User: The target is the HigA family addiction module antitoxin from Aminobacterium sp. MB27-C1.

Target sequence: MSNRKEKNMCKIEYDNILAFHPGFYLKELIEDMEITQDEFAKRLDISSKHLSEILSGKASVHEDVAMKLATVLGTSAGLWLNLQAKYNEKCEVIRSDRAELTSPQI

Starting minibinder: SVEEFLEELERELEEARRRSRSLIDRIPINQVMEERVIRAAARAESKEAARELVSRAKNLFEEFMRQ

In silico complex, binder last:
Amino acid sequence: MSNRKEKNMCKIEYDNILAFHPGFYLKELIEDMEITQDEFAKRLDISSKHLSEILSGKASVHEDVAMKLATVLGTSAGLWLNLQAKYNEKCEVIRSDRAELTSPQI
Amino acid sequence: SVEEFLEELERELEEARRRSRSLIDRIPINQVMEERVIRAAARAESKEAARELVSRAKNLFEEFMRQ
């Protein structure tokens, strides 16, 4: 495993930055609906593996999944696309900060 | 202070929970509050205070989404 992987990629905490992947919210919704992840994947018409990767923050929610989520959950697709975009922005900020902070002082 | 900010955040999240009709309604609220935490942490008096603020806020958001 690389030093940068975390099982909880849905929740990123780095100094003063906090980010939640859409998968964090989907996990909570599935639990609230009292169905299995496999059943939710079936409703979305995506593979259980693909859903598992989204729920762990390893895969992004793109337009096709966002539209499927909107249909199944009664939301807009934009909600999910915006959550993903905000997560990606924060990951990029963290990556930039890590590059800057690799060198200690003198 | 970190404590004062977190106490206010907790109160706002509790009010939002009471007013929301579903977990779906809480998602955009959580996202807005997340941004407020990031801004407050950027103004924190030390790195330790910022990390404490973020860590404790994360727990509050997780609780907000699980109820």
């Amino acid at each position: 495993m690389s030093n940068r992987k975390e099982k909880n990629m849905c929740k990123i905490e780095y100094d003063n930055i906090l980010a939640f992947h859409p998968g964090f919210y989907l996990k909570e919704l599935i639990e609230d609906m009292e169905i299995t992840q496999d059943e939710f994947a079936k409703r979305l018409d995506i593979s259980s593996k693909h859903l598992s990767e989204i729920l762990s923050g390893k895969a992004s929610v793109h337009e096709d999944v966002a539209m499927k989520l909107a249909t199944v959950l009664g939301t807009s697709a934009g909600l999910w696309l915006n959550l993903q975009a905000k997560y990606n922005e924060k990951c990029e900020v963290i990556r930039s900060d890590r590059a800057e902070l690799t060198s200690p002082q003198i | 202070s970190v404590e004062e900010f977190l106490e206010e955040l907790e109160r706002e999240l509790e009010e939002a929970r009471r007013r929301s009709r579903s977990l779906i309604d809480r998602i955009p609220i959580n996202q807005v509050m997340e941004e407020r935490v990031i801004r407050a942490a950027a103004r924190a008096e030390s790195k330790e205070a910022a990390r404490e603020l973020v860590s404790r806020a994360k727990n509050l958001f997780e609780e907000f989404m699980r109820q």

Reply: Every structure and outcome here is a prediction, with no binding measurements behind it.

User: The first candidate is N30T/E34I, in binder helix 2. N30 hydrogen-bonds to target Y25, while E34 touches target L18 and forms a salt bridge with K90. What happens?

Reply: Computed binding goes up, and this becomes the parent. T30 still rests against target Y25, whose hydrogen bond passes to binder Q31. I34 gives up the salt bridge but covers target L18 and F20. A nonpolar side chain probably suits that greasy patch, though the two substitutions are not separated.

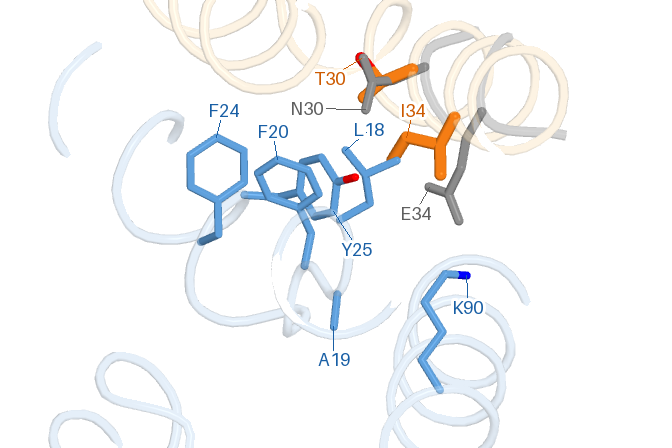
N30T/E34I near target L18, F20 and Y25, with old side chains gray, new ones orange and target residues blue. These views use one predicted model apiece and draw its polar contacts as dashes; the text counts only contacts that most of the models share.

User: And I38S/A42S, further along helix 2? I38 lies against target L18, and A42 grazes Y14.

Reply: The modelled interface improves greatly, making this the new parent. Both serines only skim the target, but binder T30 gains contact with target F20, Q31 with Y25, and A41 with N16. Less bulk at 38 may let the helix settle closer.

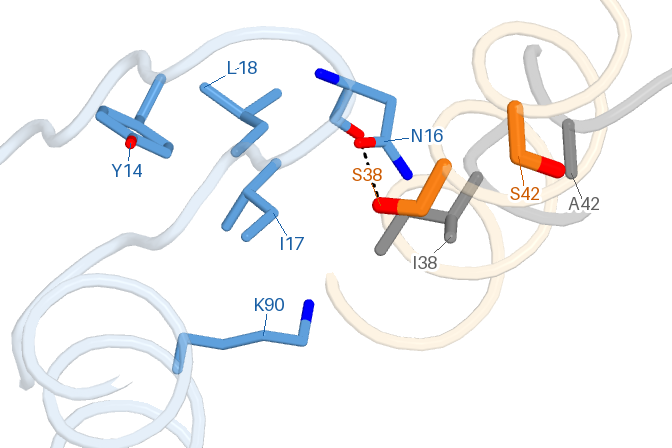
I38S/A42S beside target Y14, N16, I17 and L18.

User: What about I27L/K58W? I27 touches target Y25 and L83. K58, in helix 3, lies across target L18 and F20 and pairs with E13.

Reply: It is far less likely to bind, by the model, and no reliable pose emerges. Tryptophan cannot form the salt bridge and leucine branches differently, so either could be responsible.

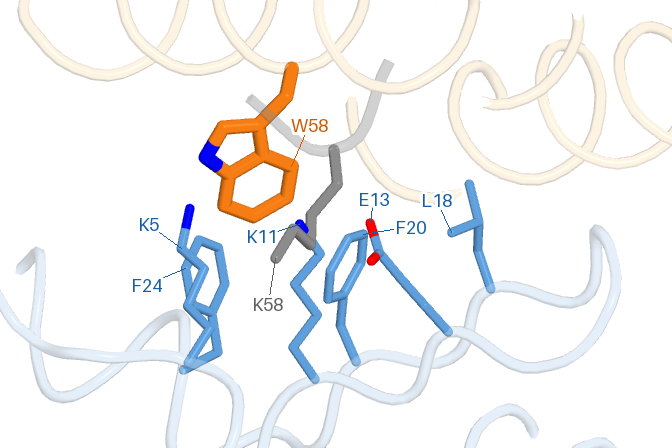
K58W with target E13, L18 and F20.

User: How does I34S/K58R fare? Both parent residues cover target L18 and F20, and K58 also pairs with E13.

Reply: Computed binding drops sharply. S34 has no stable contact. R58 keeps the salt bridge but approaches the similarly charged target K11. Lost nonpolar cover and repulsion are both plausible costs.

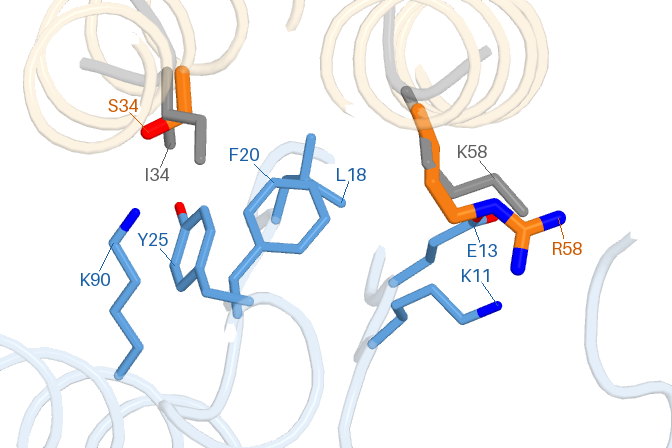
I34S/K58R around target K11, E13, L18 and F20.

User: Next is I24Y/E35Q, in helix 2. I24 sits against target L29 and T75, and E35 pairs with target K90.

Reply: This is expected to be a much weaker binder. Y24 trades target L29 for L79, and neutral Q35 merely brushes K86. The ring may fit poorly, and the salt bridge is gone.

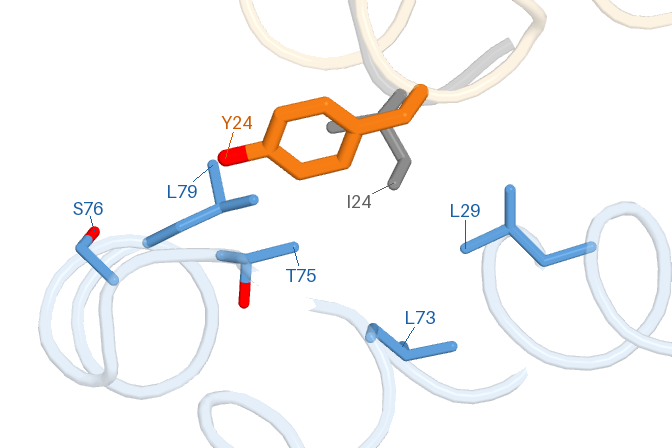
I24Y near target L29, T75 and L79.

User: What of R51E/K58P? These helix 3 residues form salt bridges with target D15 and E13, respectively.

Reply: The modelled interface deteriorates badly. Both bridges disappear: E51 finds no lasting partner, and P58 retains only target L18 and F20. An acid probably suits this acidic stretch poorly, and proline may distort the helix.

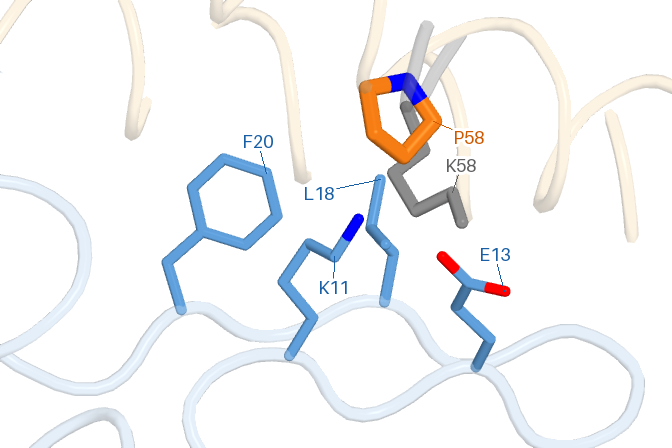
K58P beside target E13, L18 and F20.

User: And I34E/M65F? I34 covers target L18 and F20, while M65, late in helix 3, touches target F24 and Y25.

Reply: Computed binding falls a long way. E34 regains the bridge to target K90 but loses F20, and binder Q31 loses Y25. F65 keeps methionine's partners and adds target E28. This fits a preference for isoleucine at 34, although F65 could contribute.

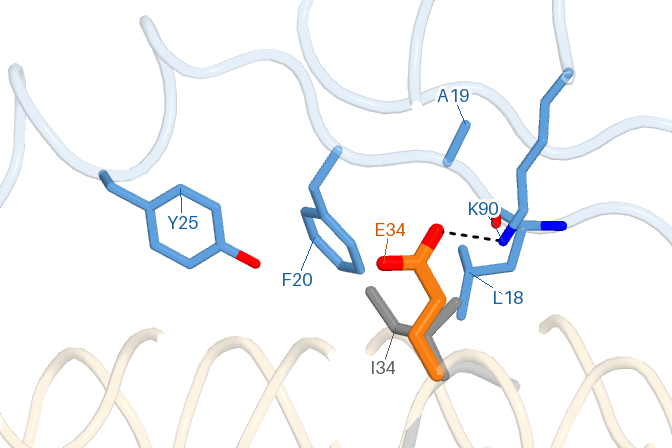
I34E among target L18, F20 and K90.

User: What does Q31K/E35L do? Q31 hydrogen-bonds to target Y25 and touches L83, and E35 pairs with target K90.

Reply: By the model, binding becomes much less likely, with no trustworthy placement. Removing an acid and adding a base near target K86 and K90 may be unfavorable.

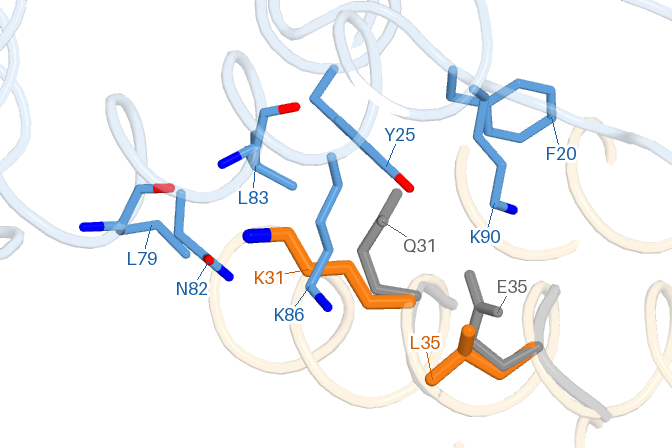
Q31K/E35L laid onto the parent's pose, near target Y25, L83, K86 and K90.

User: Consider L23F/T30R, in helix 2. L23 contacts target E28, L29 and D32, and T30 contacts target F20 and Y25.

Reply: A far weaker binder is expected. The pose is too uncertain to read contacts from, but both replacements are larger and might crowd the interface.

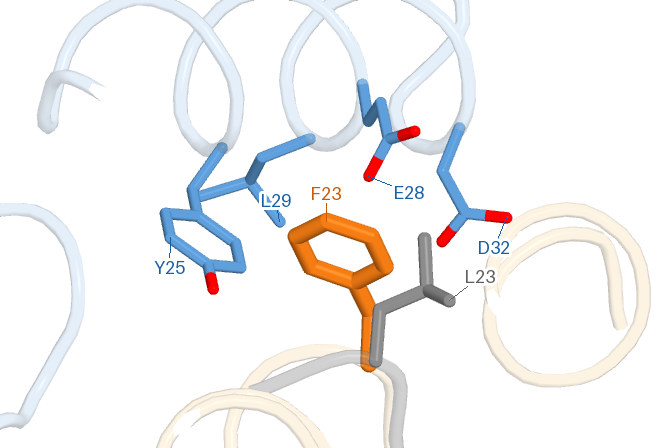
L23F with target E28, L29 and D32.

User: How about A41S/M65K? A41, in helix 2, touches target N16, and M65 lies on target F24 and Y25.

Reply: Computed binding goes down steeply. S41 gains a hydrogen bond to the backbone of target N16, while K65 touches F24 and E28 but leaves Y25. Those rings may favor an uncharged neighbor.

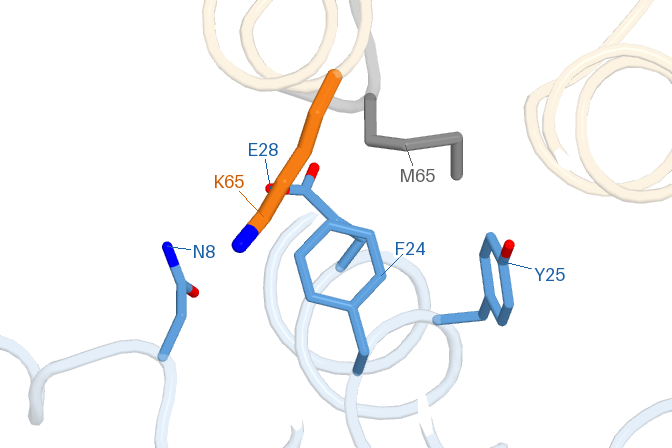
M65K beside target F24, Y25 and E28.

User: And R51Q/R66Y? R51 pairs with target D15. R66, at the end of helix 3, pairs with target E28 but sits near the positive K11.

Reply: The modelled interface deteriorates severely. Neither new residue holds a contact, and the binder shifts position. The two salt bridges may help anchor the helix.

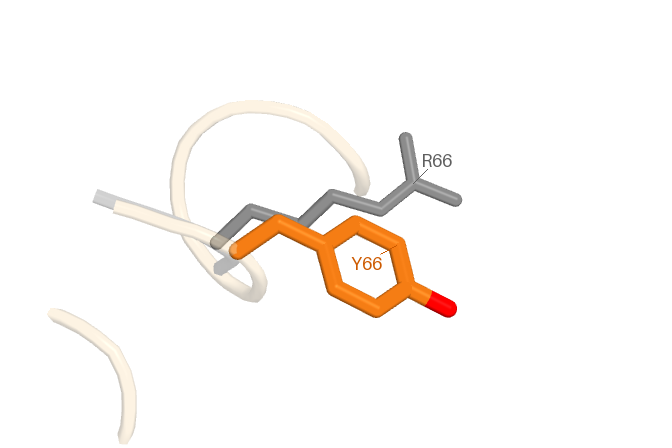
R66Y, with the parent laid onto the new pose and no target residue close enough to draw.

User: What happens with Q31W/V54N? Q31 touches target Y25 and L83. V54, in helix 3, rests on target E13, N16 and L18.

Reply: This candidate is expected to be a weaker binder. W31 contacts target L83 and K86 but loses Y25. N54 exchanges valine's packing for a hydrogen bond to the backbone of target D15, which may be a poor trade. Binder R66 also loses its salt bridge.

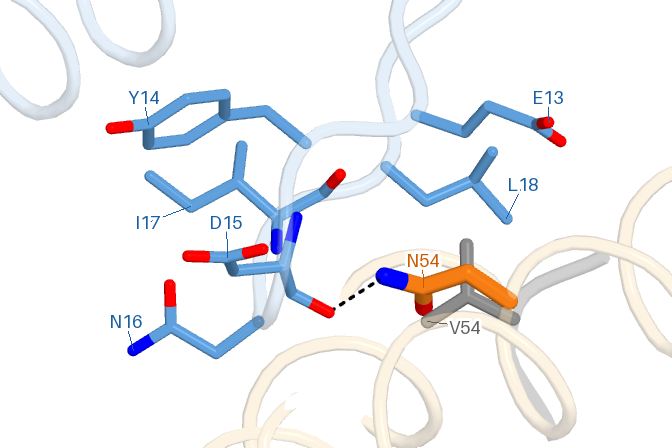
V54N near target E13, D15, N16 and L18.

User: And Q31N/F61S? Q31 hydrogen-bonds to target Y25, and F61, in helix 3, covers target L18 and F20.

Reply: Computed binding goes down. The shorter N31 touches only target L83, and S61 only F20. Binder S38 gains a hydrogen bond to the backbone of target L18, but that apparently cannot offset the lost reach and nonpolar surface.

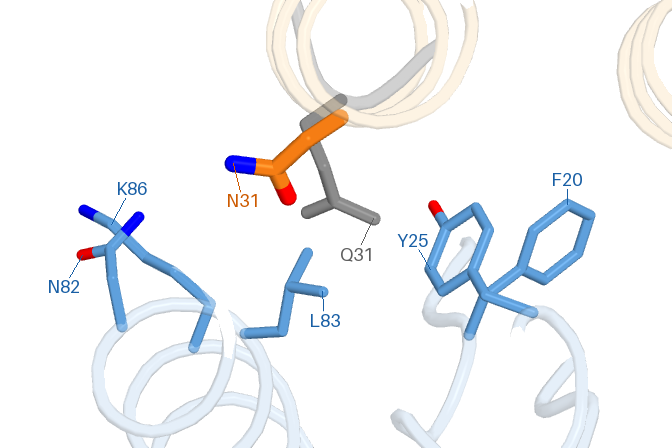
Q31N with target Y25 and L83.

User: What about I34W/R51H? I34 sits on target L18 and F20, and R51 pairs with target D15.

Reply: The model makes this much less likely to bind. W34 keeps both partners, but binder T30 loses target F20 and Q31 loses its hydrogen bond, perhaps because of the ring's bulk. H51 only grazes target N16, without a salt bridge.

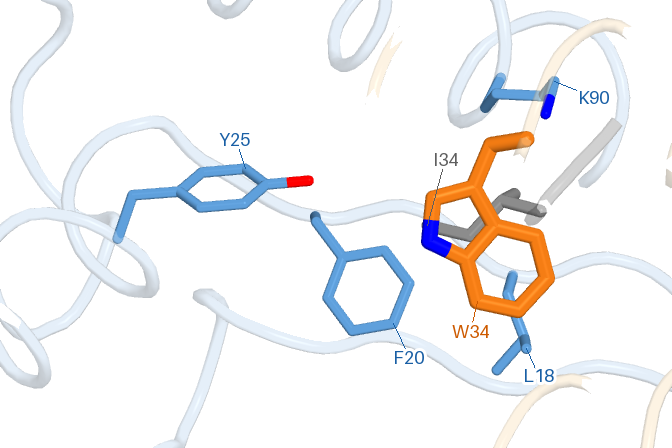
I34W beside target L18, F20 and Y25.

User: How does I27W/S38R turn out? I27 contacts target Y25 and L83, while S38 skims target N16, I17, L18 and K90.

Reply: It is expected to be a far weaker binder, and has no dependable pose. Either large side chain could obstruct the fit, and arginine might repel target K90.

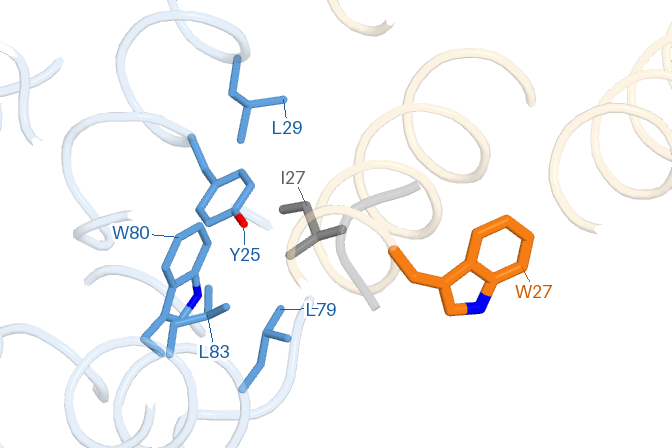
I27W among target Y25, L29, W80 and L83.

User: And I24A/E35K? I24 touches target L29 and T75, and E35 pairs with target K90.

Reply: Computed binding plunges, and the binder cannot be placed with confidence. Alanine offers less nonpolar surface, and lysine would probably turn attraction to target K90 into repulsion.

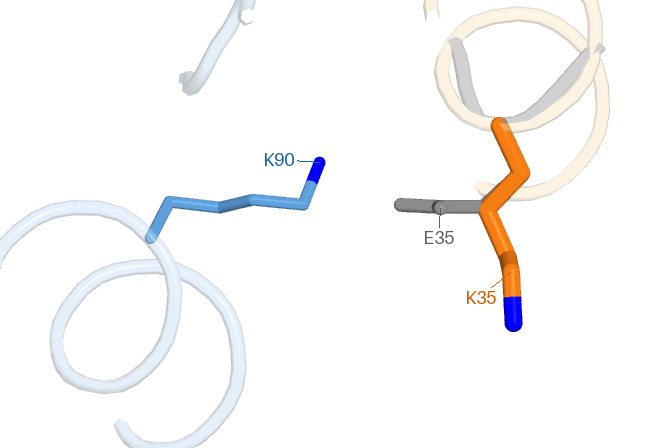
E35K laid onto the parent's pose, beside target K90.

User: What of A50L/S55K, in helix 3? A50 just brushes target D15, and S55 brushes target E13.

Reply: The modelled interface deteriorates. L50 reaches target D15 and N16, and K55 makes a backbone hydrogen bond with E13. Elsewhere, binder T30 loses target F20 and R66 loses its bridge to E28, so the added bulk may disturb the seating.

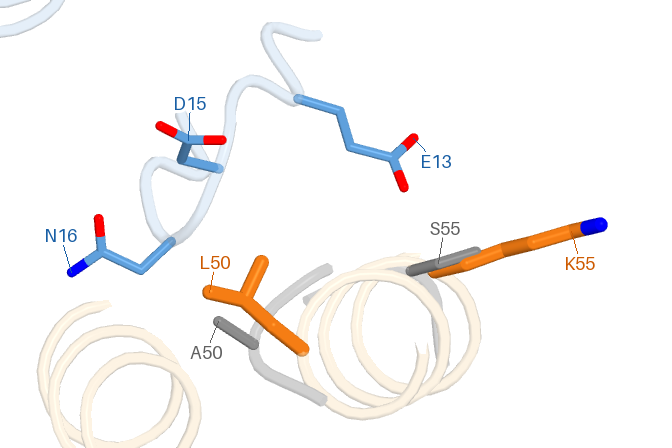
A50L/S55K near target E13, D15 and N16.

User: And I24Y/I34F? I24 lies against target L29 and T75, and I34 against target L18 and F20.

Reply: Binding is far less likely, by the model. Y24 again swaps target L29 for L79. F34 adds target A19, but binder T30 loses F20. Rings may be too bulky for these sites, though neither substitution appears alone.

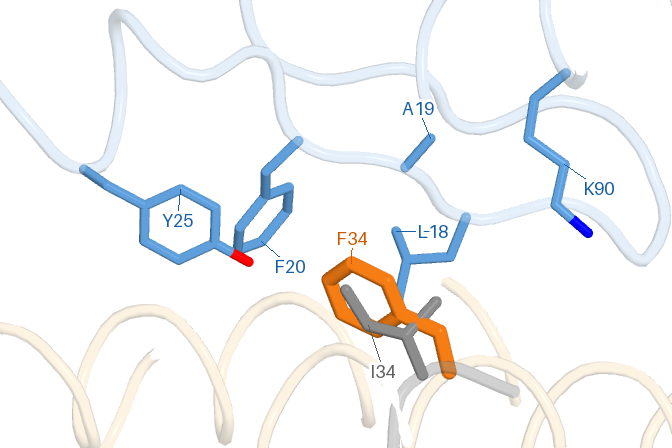
I34F with target L18, A19 and F20.

User: Which design comes out best overall?

Reply: The one carrying N30T/E34I/I38S/A42S. It has a confidently modelled interface and is expected to be a much stronger binder than the starting design.

Its sequence is: SVEEFLEELERELEEARRRSRSLIDRIPITQVMIERVSRAASRAESKEAARELVSRAKNLFEEFMRQ

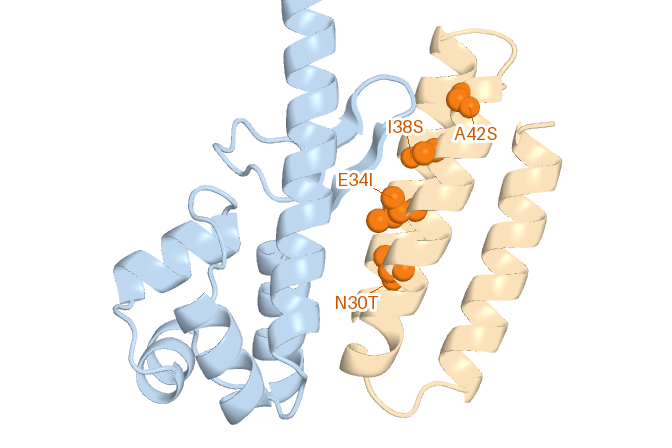
The whole final complex, with the target pale blue, the binder pale orange and side chains that differ from the start as orange spheres.

User: What does this target want from a binder?

Reply: The predictions favor a nonpolar core ringed by complementary charges, though substitutions come in pairs, so individual preferences are inferences.

Binder I34, V54 and F61 cover target L18, with I34 and F61 also reaching F20. Binder L23 and I24 meet target L29, I27 meets Y25 and L83, and M65 lies on F24 and Y25. Binder T30 fits against target F20 and Y25, while glutamine at 31 has the reach to hydrogen-bond to Y25. Small residues appear to suit binder positions 38, 41, 42, 50 and 55.

Around that core, the predictions favor binder E35 opposite target K90, R51 opposite D15, K58 opposite E13, E62 opposite K11 and R66 opposite E28.

They argue against neutralizing or reversing those charges, placing proline in helix 3, stripping nonpolar cover from target L18 and F20, and putting aromatic rings at binder positions 23, 24, 27 or 34. An added contact seems to be worth little when it displaces the ones around it.